The target is an addiction module toxin of the HicA family, from the Terrabacteria group.

Target sequence: MGDAGGFPSMKATKLRGILKKELGYKVVPKRGKGSHTVYESEEYGRLVWGFHNKRNLAPREVRNVLVRQVGLTIEQAKEVLNVD

Starting binder sequence: PSPQAVVNNILFLFPRMMRRQIRARVAAASGESKKARKRLKKRLEAKARRKYRRLKRELEAIARRLA

In silico complex, binder last:
């Protein structure tokens, strides 16, 4: 795990898959602007995230999406990343 | 742990468990058409959403009483 509190780096596409598979997010078509895309989940609400232009996400970026934007606790975020 | 922490953990785990179970049940229906499996998935997801909303209401009410 990386130094940002045990969060890994990963490709943006991998995190998008986790958001969809584990947290129920779906892309909301034609709602985002520029590089940002809007996602919605029944359980966690709306997420606006500009991921398309990034090849790899630093550990801090992964943490920020899951904790700050989705609203998971740090422990919940780590569990989601390790569920496979 | 506090009552609210227990409630939050349940509300985090329940929909993930449901999605895992739905994926498994849809995969087990491999003899069905693609269209039939899609309908099954949508039906199970709707049922899980209703259960989640009911569970959330009940657990939040309990947490308020114990606060």
């Amino acid at each position: 795990m990386g130094d940002a509190g045990g969060f890994p780096s990963m490709k943006a596409t991998k995190l998008r898959g986790i958001l969809k598979k584990e947290l129920g997010y779906k892309v909301v078509p034609k709602r985002g602007k520029g590089s940002h895309t809007v996602y919605e989940s029944e359980e966690y609400g709306r997420l606006v995230w500009g991921f398309h232009n990034k090849r790899n996400l630093a550990p801090r970026e992964v943490r920020n999406v899951l904790v700050r934007q989705v609203g998971l606790t740090i422990e919940q975020a780590k569990e989601v990343l390790n569920v496979d | 742990p506090s009552p609210q922490a227990v409630v939050n953990n349940i509300l985090f785990l329940f929909p993930r468990m449901m999605r895992r179970q739905i994926r498994a049940r849809v995969a087990a229906a491999s003899g069905e058409s693609k269209k039939a499996r899609k309908r099954l998935k949508k039906r199970l997801e709707a049922k899980a959403r209703r259960k989640y909303r009911r569970l959330k209401r009940e657990l939040e009410a309990i947490a308020r009483r114990l606060a």

All structures and binding outcomes described here are a model's predictions, and none has been measured in an experiment.

## Design 1: F12M

Problem: What happens when F12M puts a flexible methionine in place of a phenylalanine in the binder's first helix?

Solution: The model finds this design much less likely to bind. Phe12 rests against the target's Leu72, Gln76 and Val80, whereas the methionine variant cannot be placed reliably. Both side chains are hydrophobic, so the ring's broad, rigid shape may be what suits this patch. Phe12 stays.

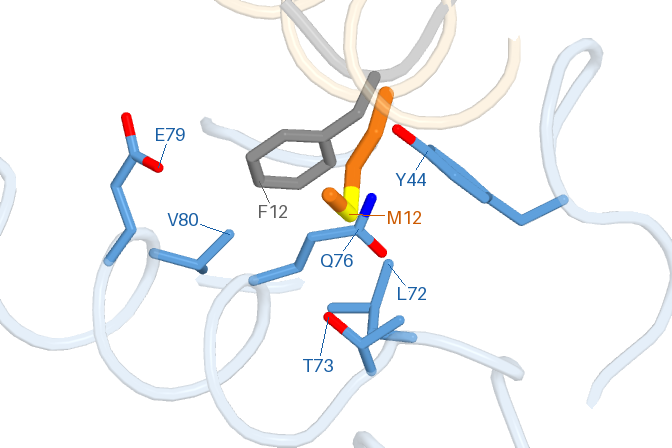
F12M laid onto the earlier pose, with the old side chain gray, the new one orange, and target residues including Leu72, Gln76 and Val80 blue. Throughout, dashed lines are the polar contacts of just the one model drawn; the discussion ignores those that don't recur across predictions.

## Design 2: N9E

Problem: N9E adds a negative charge to the binder's first helix. How does the design fare?

Solution: It is more likely to bind, by the model. Asn9 has no consistent contact with the target, and Glu9 lies near the target's Glu79. Like charges ordinarily repel, so the contacts do not explain the gain. N9E is carried forward.

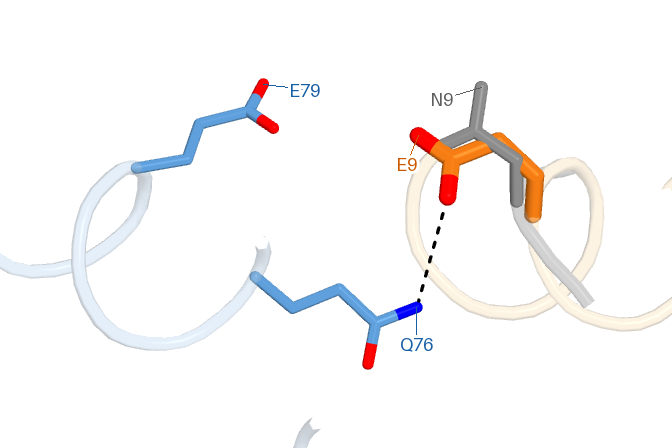
N9E beside the target's Gln76 and Glu79.

## Design 3: R19H

Problem: What follows from R19H, which trades an arginine in the binder's first helix for histidine?

Solution: Predicted binding becomes far less likely. Arg19 forms a salt bridge with the target's Glu43, hydrogen-bonds to the backbone of its Glu22, and lies against its Leu23 and Gly24. With histidine, no dependable pose emerges. Shorter and mostly neutral, it probably cannot span these partners. Arg19 is retained.

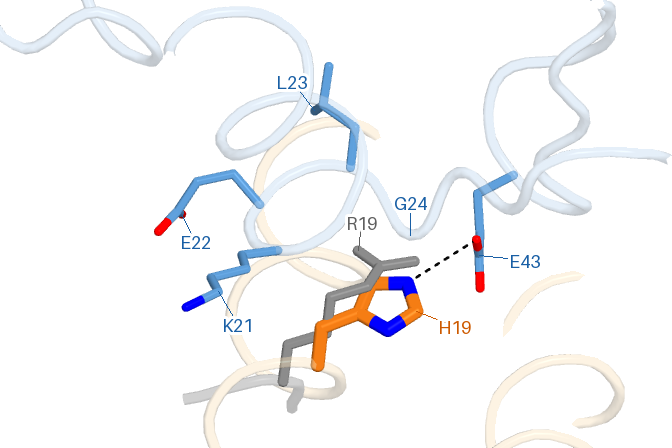
R19H with the target's Glu22, Leu23, Gly24 and Glu43.

## Design 4: R19Y

Problem: R19Y puts tyrosine at the same binder position. How does it compare with arginine?

Solution: By the model, this design is much less likely to bind, and its placement is uncertain. Tyrosine offers bulk and a hydroxyl, but cannot reproduce the salt bridge to the target's Glu43. Both replacements suggest that the site prefers a positive charge on a long, flexible chain. Arg19 stays.

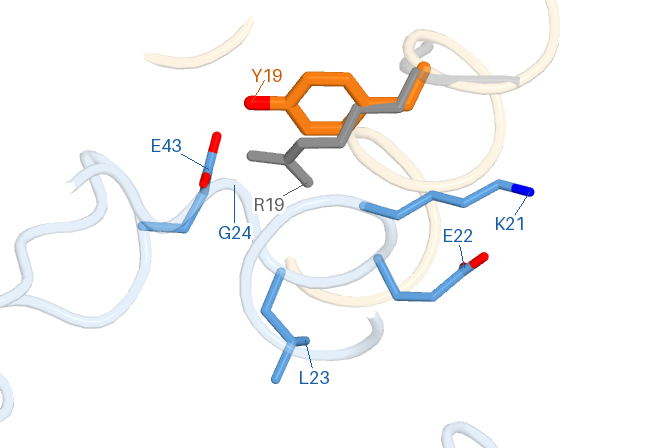
R19Y overlaid on the earlier pose, near the target's Glu22, Leu23, Gly24 and Glu43.

## Design 5: L11F

Problem: What is the effect of L11F, which enlarges a hydrophobic side chain in the binder's first helix?

Solution: The predicted likelihood of binding falls sharply. Leu11 has no regular partner on the target, yet with Phe11 the model cannot settle on a complex. The contacts offer no reason, though the ring might disturb the binder's own packing. Leu11 is kept.

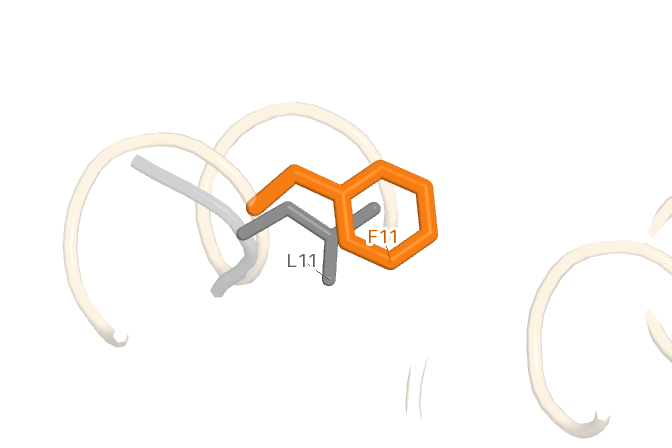
L11F, with no target residue near enough to draw.

## Design 6: L13R

Problem: L13R exchanges a leucine in the binder's first helix for arginine. Which way does the prediction move?

Solution: The model rates binding more likely. Leu13 only grazes the target's Glu79, while Arg13 forms a salt bridge with it, a plausible source of the gain. Elsewhere, the binder's Phe12 gains a backbone hydrogen bond with the target's Tyr44, and the binder's Pro15 and Arg16 settle against the target's Tyr44 and Leu23, respectively. The binder's Arg19 loses its hydrogen bond to the target backbone. The best design so far is now N9E+L13R.

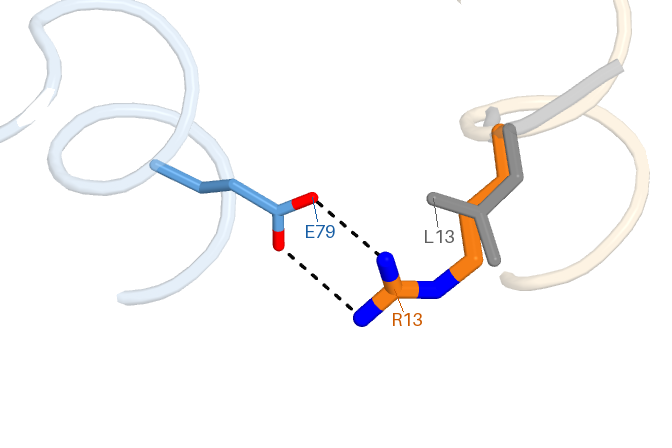
L13R next to the target's Glu79.

## Design 7: K56R

Problem: In the binder's second helix, K56R swaps one positive side chain for another. What changes?

Solution: The design is about as likely to bind as before, by the model. Lys56 makes no lasting target contact, and Arg56 merely brushes the target's Glu42, apparently too lightly to matter. The mutation is not kept.

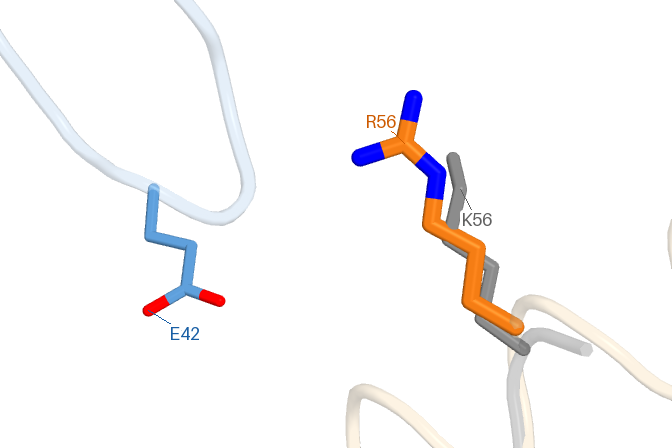
K56R near the target's Glu42.

## Design 8: F12I

Problem: How does the binder respond to F12I, which puts a branched hydrophobic side chain in its first helix?

Solution: It becomes far less likely to bind in the prediction. Besides its backbone hydrogen bond, Phe12 here nestles among the target's Leu72, Gln76, Glu79 and Val80. The isoleucine variant has no trustworthy pose. Like methionine, isoleucine probably cannot cover this surface as a flat ring does. Phe12 remains.

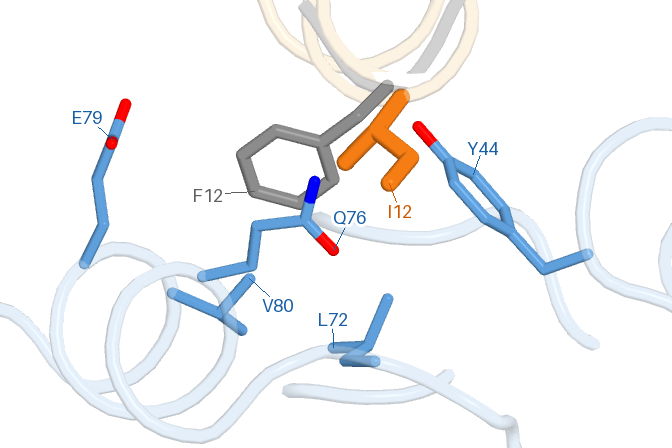
F12I laid onto the earlier pose, among the target's Tyr44, Leu72, Gln76, Glu79 and Val80.

## Design 9: F12R

Problem: F12R brings a long, positive side chain to that same position. What is the result?

Solution: The model judges binding much less likely. Arginine could in principle pair with the target's Glu79, which Phe12 touches, but no reliable complex appears. Its charge may be poorly suited to the target's nonpolar Leu72 and Val80, and it too lacks the ring. The mutation is dropped.

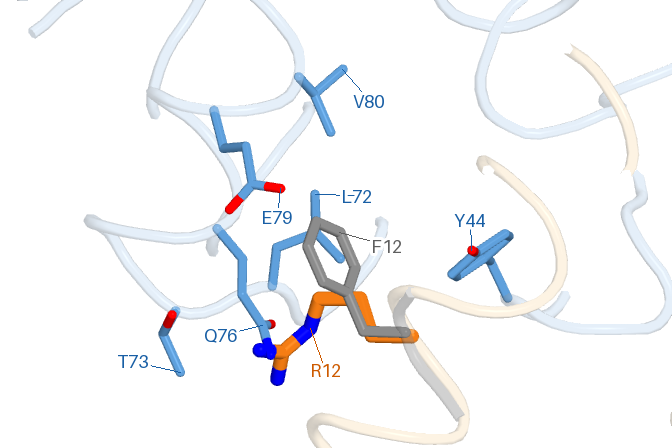
F12R superimposed on the earlier pose, with target residues including Leu72, Glu79 and Val80.

## Design 10: L11H

Problem: What does L11H, a change from leucine to a polar ring in the binder's first helix, do?

Solution: It makes predicted binding far less likely. Leu11 and His11 both just skim the target's Tyr44, but their neighbours' contacts change. The binder's Glu9 loses a hydrogen bond it has by now formed with the target's Gln76, and the binder's Phe12 and Pro15 lose their contacts with Tyr44, although its Arg19 regains the bond to the target backbone. Taken with L11F, this suggests that leucine supports the interface indirectly. Leu11 stays.

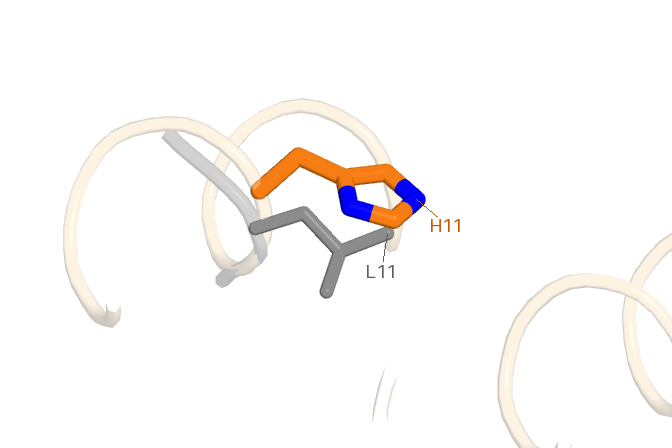
L11H, with no target residue within drawing distance.

## Design 11: K56Q

Problem: K56Q removes a positive charge from the binder's second helix. How does this design compare?

Solution: It is less likely to bind, according to the model. Neither Lys56 nor Gln56 holds a steady contact with the target, so direct contacts do not account for the drop. Longer-range attraction to the target's acidic residues might contribute, which would fit arginine being tolerated. Lys56 is retained.

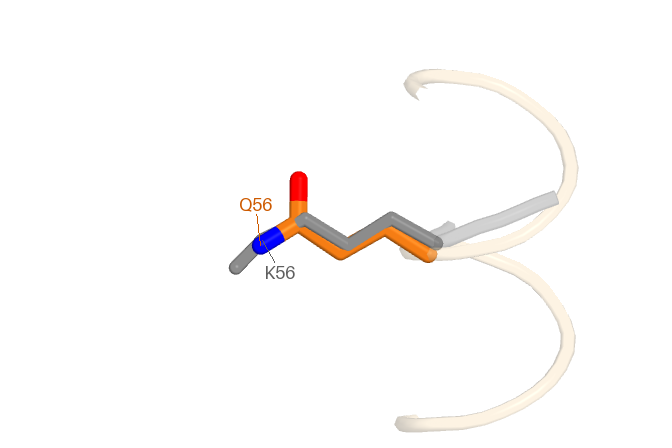
K56Q, with no target residue close enough to appear.

## Design 12: Y52V

Problem: What happens when Y52V replaces a tyrosine in the binder's second helix with the smaller valine?

Solution: Binding becomes more likely, by the model. Tyr52 leans on the target's Glu43, while Val52 fits against both Glu42 and Glu43 in that loop. The smaller side chain may let the helix sit differently, since contacts shift elsewhere too.

The binder's Arg16 gains a salt bridge to the target's Glu22, and its Arg19 a hydrogen bond to that residue's backbone. The binder's Arg49 meets the target's Lys26, and the binder's Glu9 is no longer close to the target's Glu79. The binder's Phe12 and Pro15 give up their contacts with the target's Tyr44, which therefore seem dispensable. The best design so far becomes N9E+L13R+Y52V.

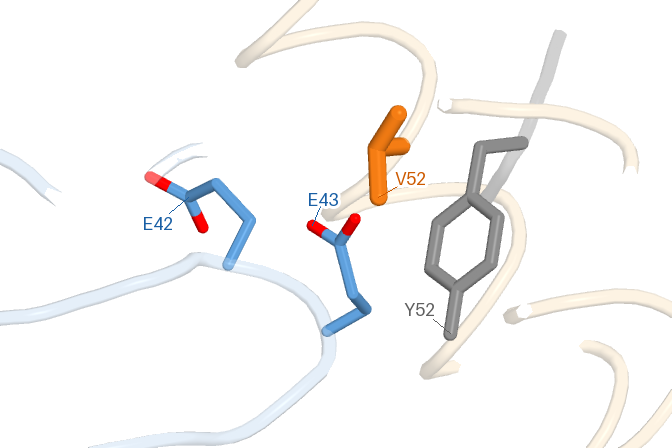
Y52V alongside the target's Glu42 and Glu43.

## Design 13: K56Y

Problem: With Val52 in place, K56Y introduces an aromatic ring one turn along the binder's helix. How does it fare?

Solution: The model makes it much less likely to bind. In the best design so far, Lys56 now lies against the target's Glu43 and hydrogen-bonds to its backbone. Tyr56 keeps no regular contact, perhaps because its stiff ring cannot follow lysine's path. The binder's Arg23 also loses its salt bridge to the target's Glu22, and the binder's Arg49 and Val52 part from the target's Lys26 and Glu42, respectively. Lys56 stays.

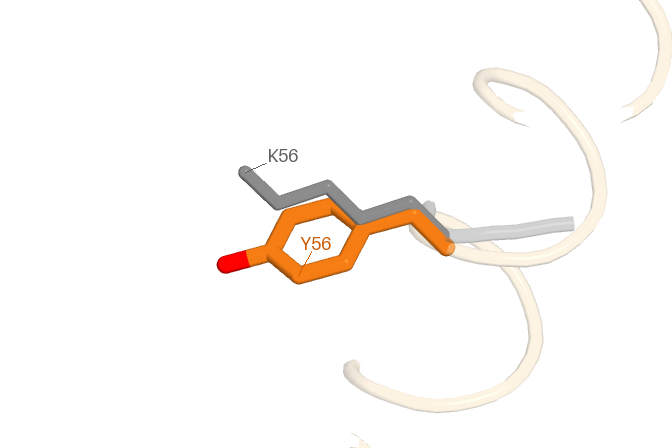
K56Y with the old binder laid onto the new pose and no target residue near enough to draw.

## Design 14: E9S

Problem: What comes of E9S, which puts a small, neutral serine in the binder's first helix?

Solution: The computed chance of binding drops steeply. Glu9 hydrogen-bonds to the target's Gln76, and the serine variant cannot be positioned with confidence. Serine may be too short to reach, but that is at most a partial explanation, since the starting design finds a pose with Asn9 making no steady contact. Glu9 is kept.

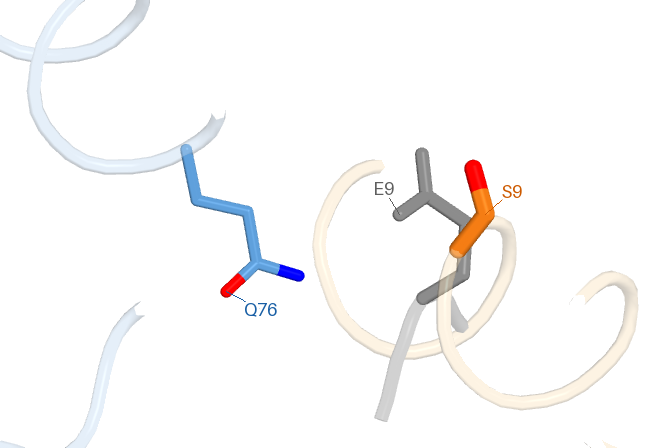
E9S near the target's Gln76.

## Design 15: K56R

Problem: K56R returns, this time in a binder carrying Val52. What does it do here?

Solution: This design is far less likely to bind, by the model. Lysine's packing and backbone hydrogen bond at the target's Glu43 give way to faint contacts with Glu42 and Glu43. The binder's Val52 no longer rests on either glutamate, and its Arg49 leaves the target's Lys26. Once lysine is engaged, its slim shape appears to matter as well as its charge, so a swap that is neutral in one design can be costly in another. Lys56 remains.

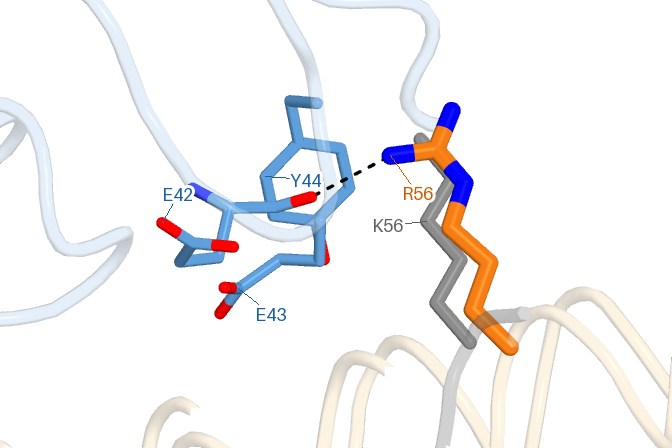
K56R with the target's Glu42, Glu43 and Tyr44.

## Design 16: R13L

Problem: R13L restores the original leucine in the binder's first helix. How does the prediction respond?

Solution: The model finds binding less likely. Arg13's salt bridge with the target's Glu79 is replaced by a glancing touch from Leu13. This mirrors L13R and supports the inference that the charge pair helps. Arg13 is retained.

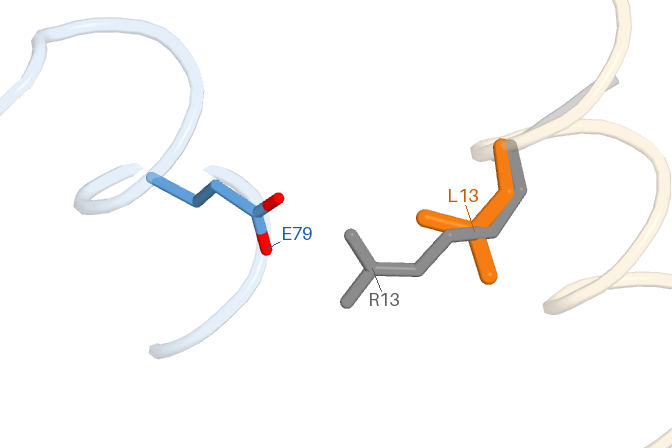
R13L beside the target's Glu79.

## What this target wants from a binder

The best design overall is N9E+L13R+Y52V. By the model, it is far more likely to bind than the starting design, and its interface is predicted with confidence.

Final binder sequence: PSPQAVVNEILFRFPRMMRRQIRARVAAASGESKKARKRLKKRLEAKARRKVRRLKRELEAIARRLA

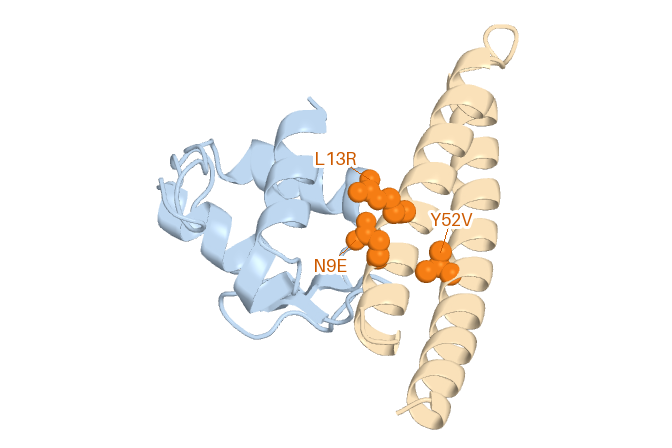
The whole final complex, with the target pale blue, the binder pale orange and the side chains of N9E+L13R+Y52V as orange spheres.

The predictions favor an aromatic anchor accompanied by positive side chains that meet the target's glutamates. On the binder's first helix, Phe12 covers the target's Leu72, Gln76, Glu79 and Val80, and the binder's Arg19 links the target's Glu43 to the backbone of its Glu22. Binder position 13 prefers arginine, facing the target's Glu79, and position 9 prefers glutamate, facing its Gln76. The binder's Arg16 and Arg23 add salt bridges and its Pro15 adds packing, though no mutation tests them.

On the second helix, the predictions favor compact valine at position 52 and lysine at 56, set against the target loop bearing Glu42 and Glu43. The binder's Arg49 and Arg53, also untested, contact that Glu42, with Arg53 forming a salt bridge.

The model argues against methionine, isoleucine or arginine at binder position 12, histidine or tyrosine at 19, serine at 9, and phenylalanine or histidine at 11, even though Leu11 hardly meets the target. At position 56 it disfavors glutamine in the Tyr52 design, and both tyrosine and arginine once Val52 is present.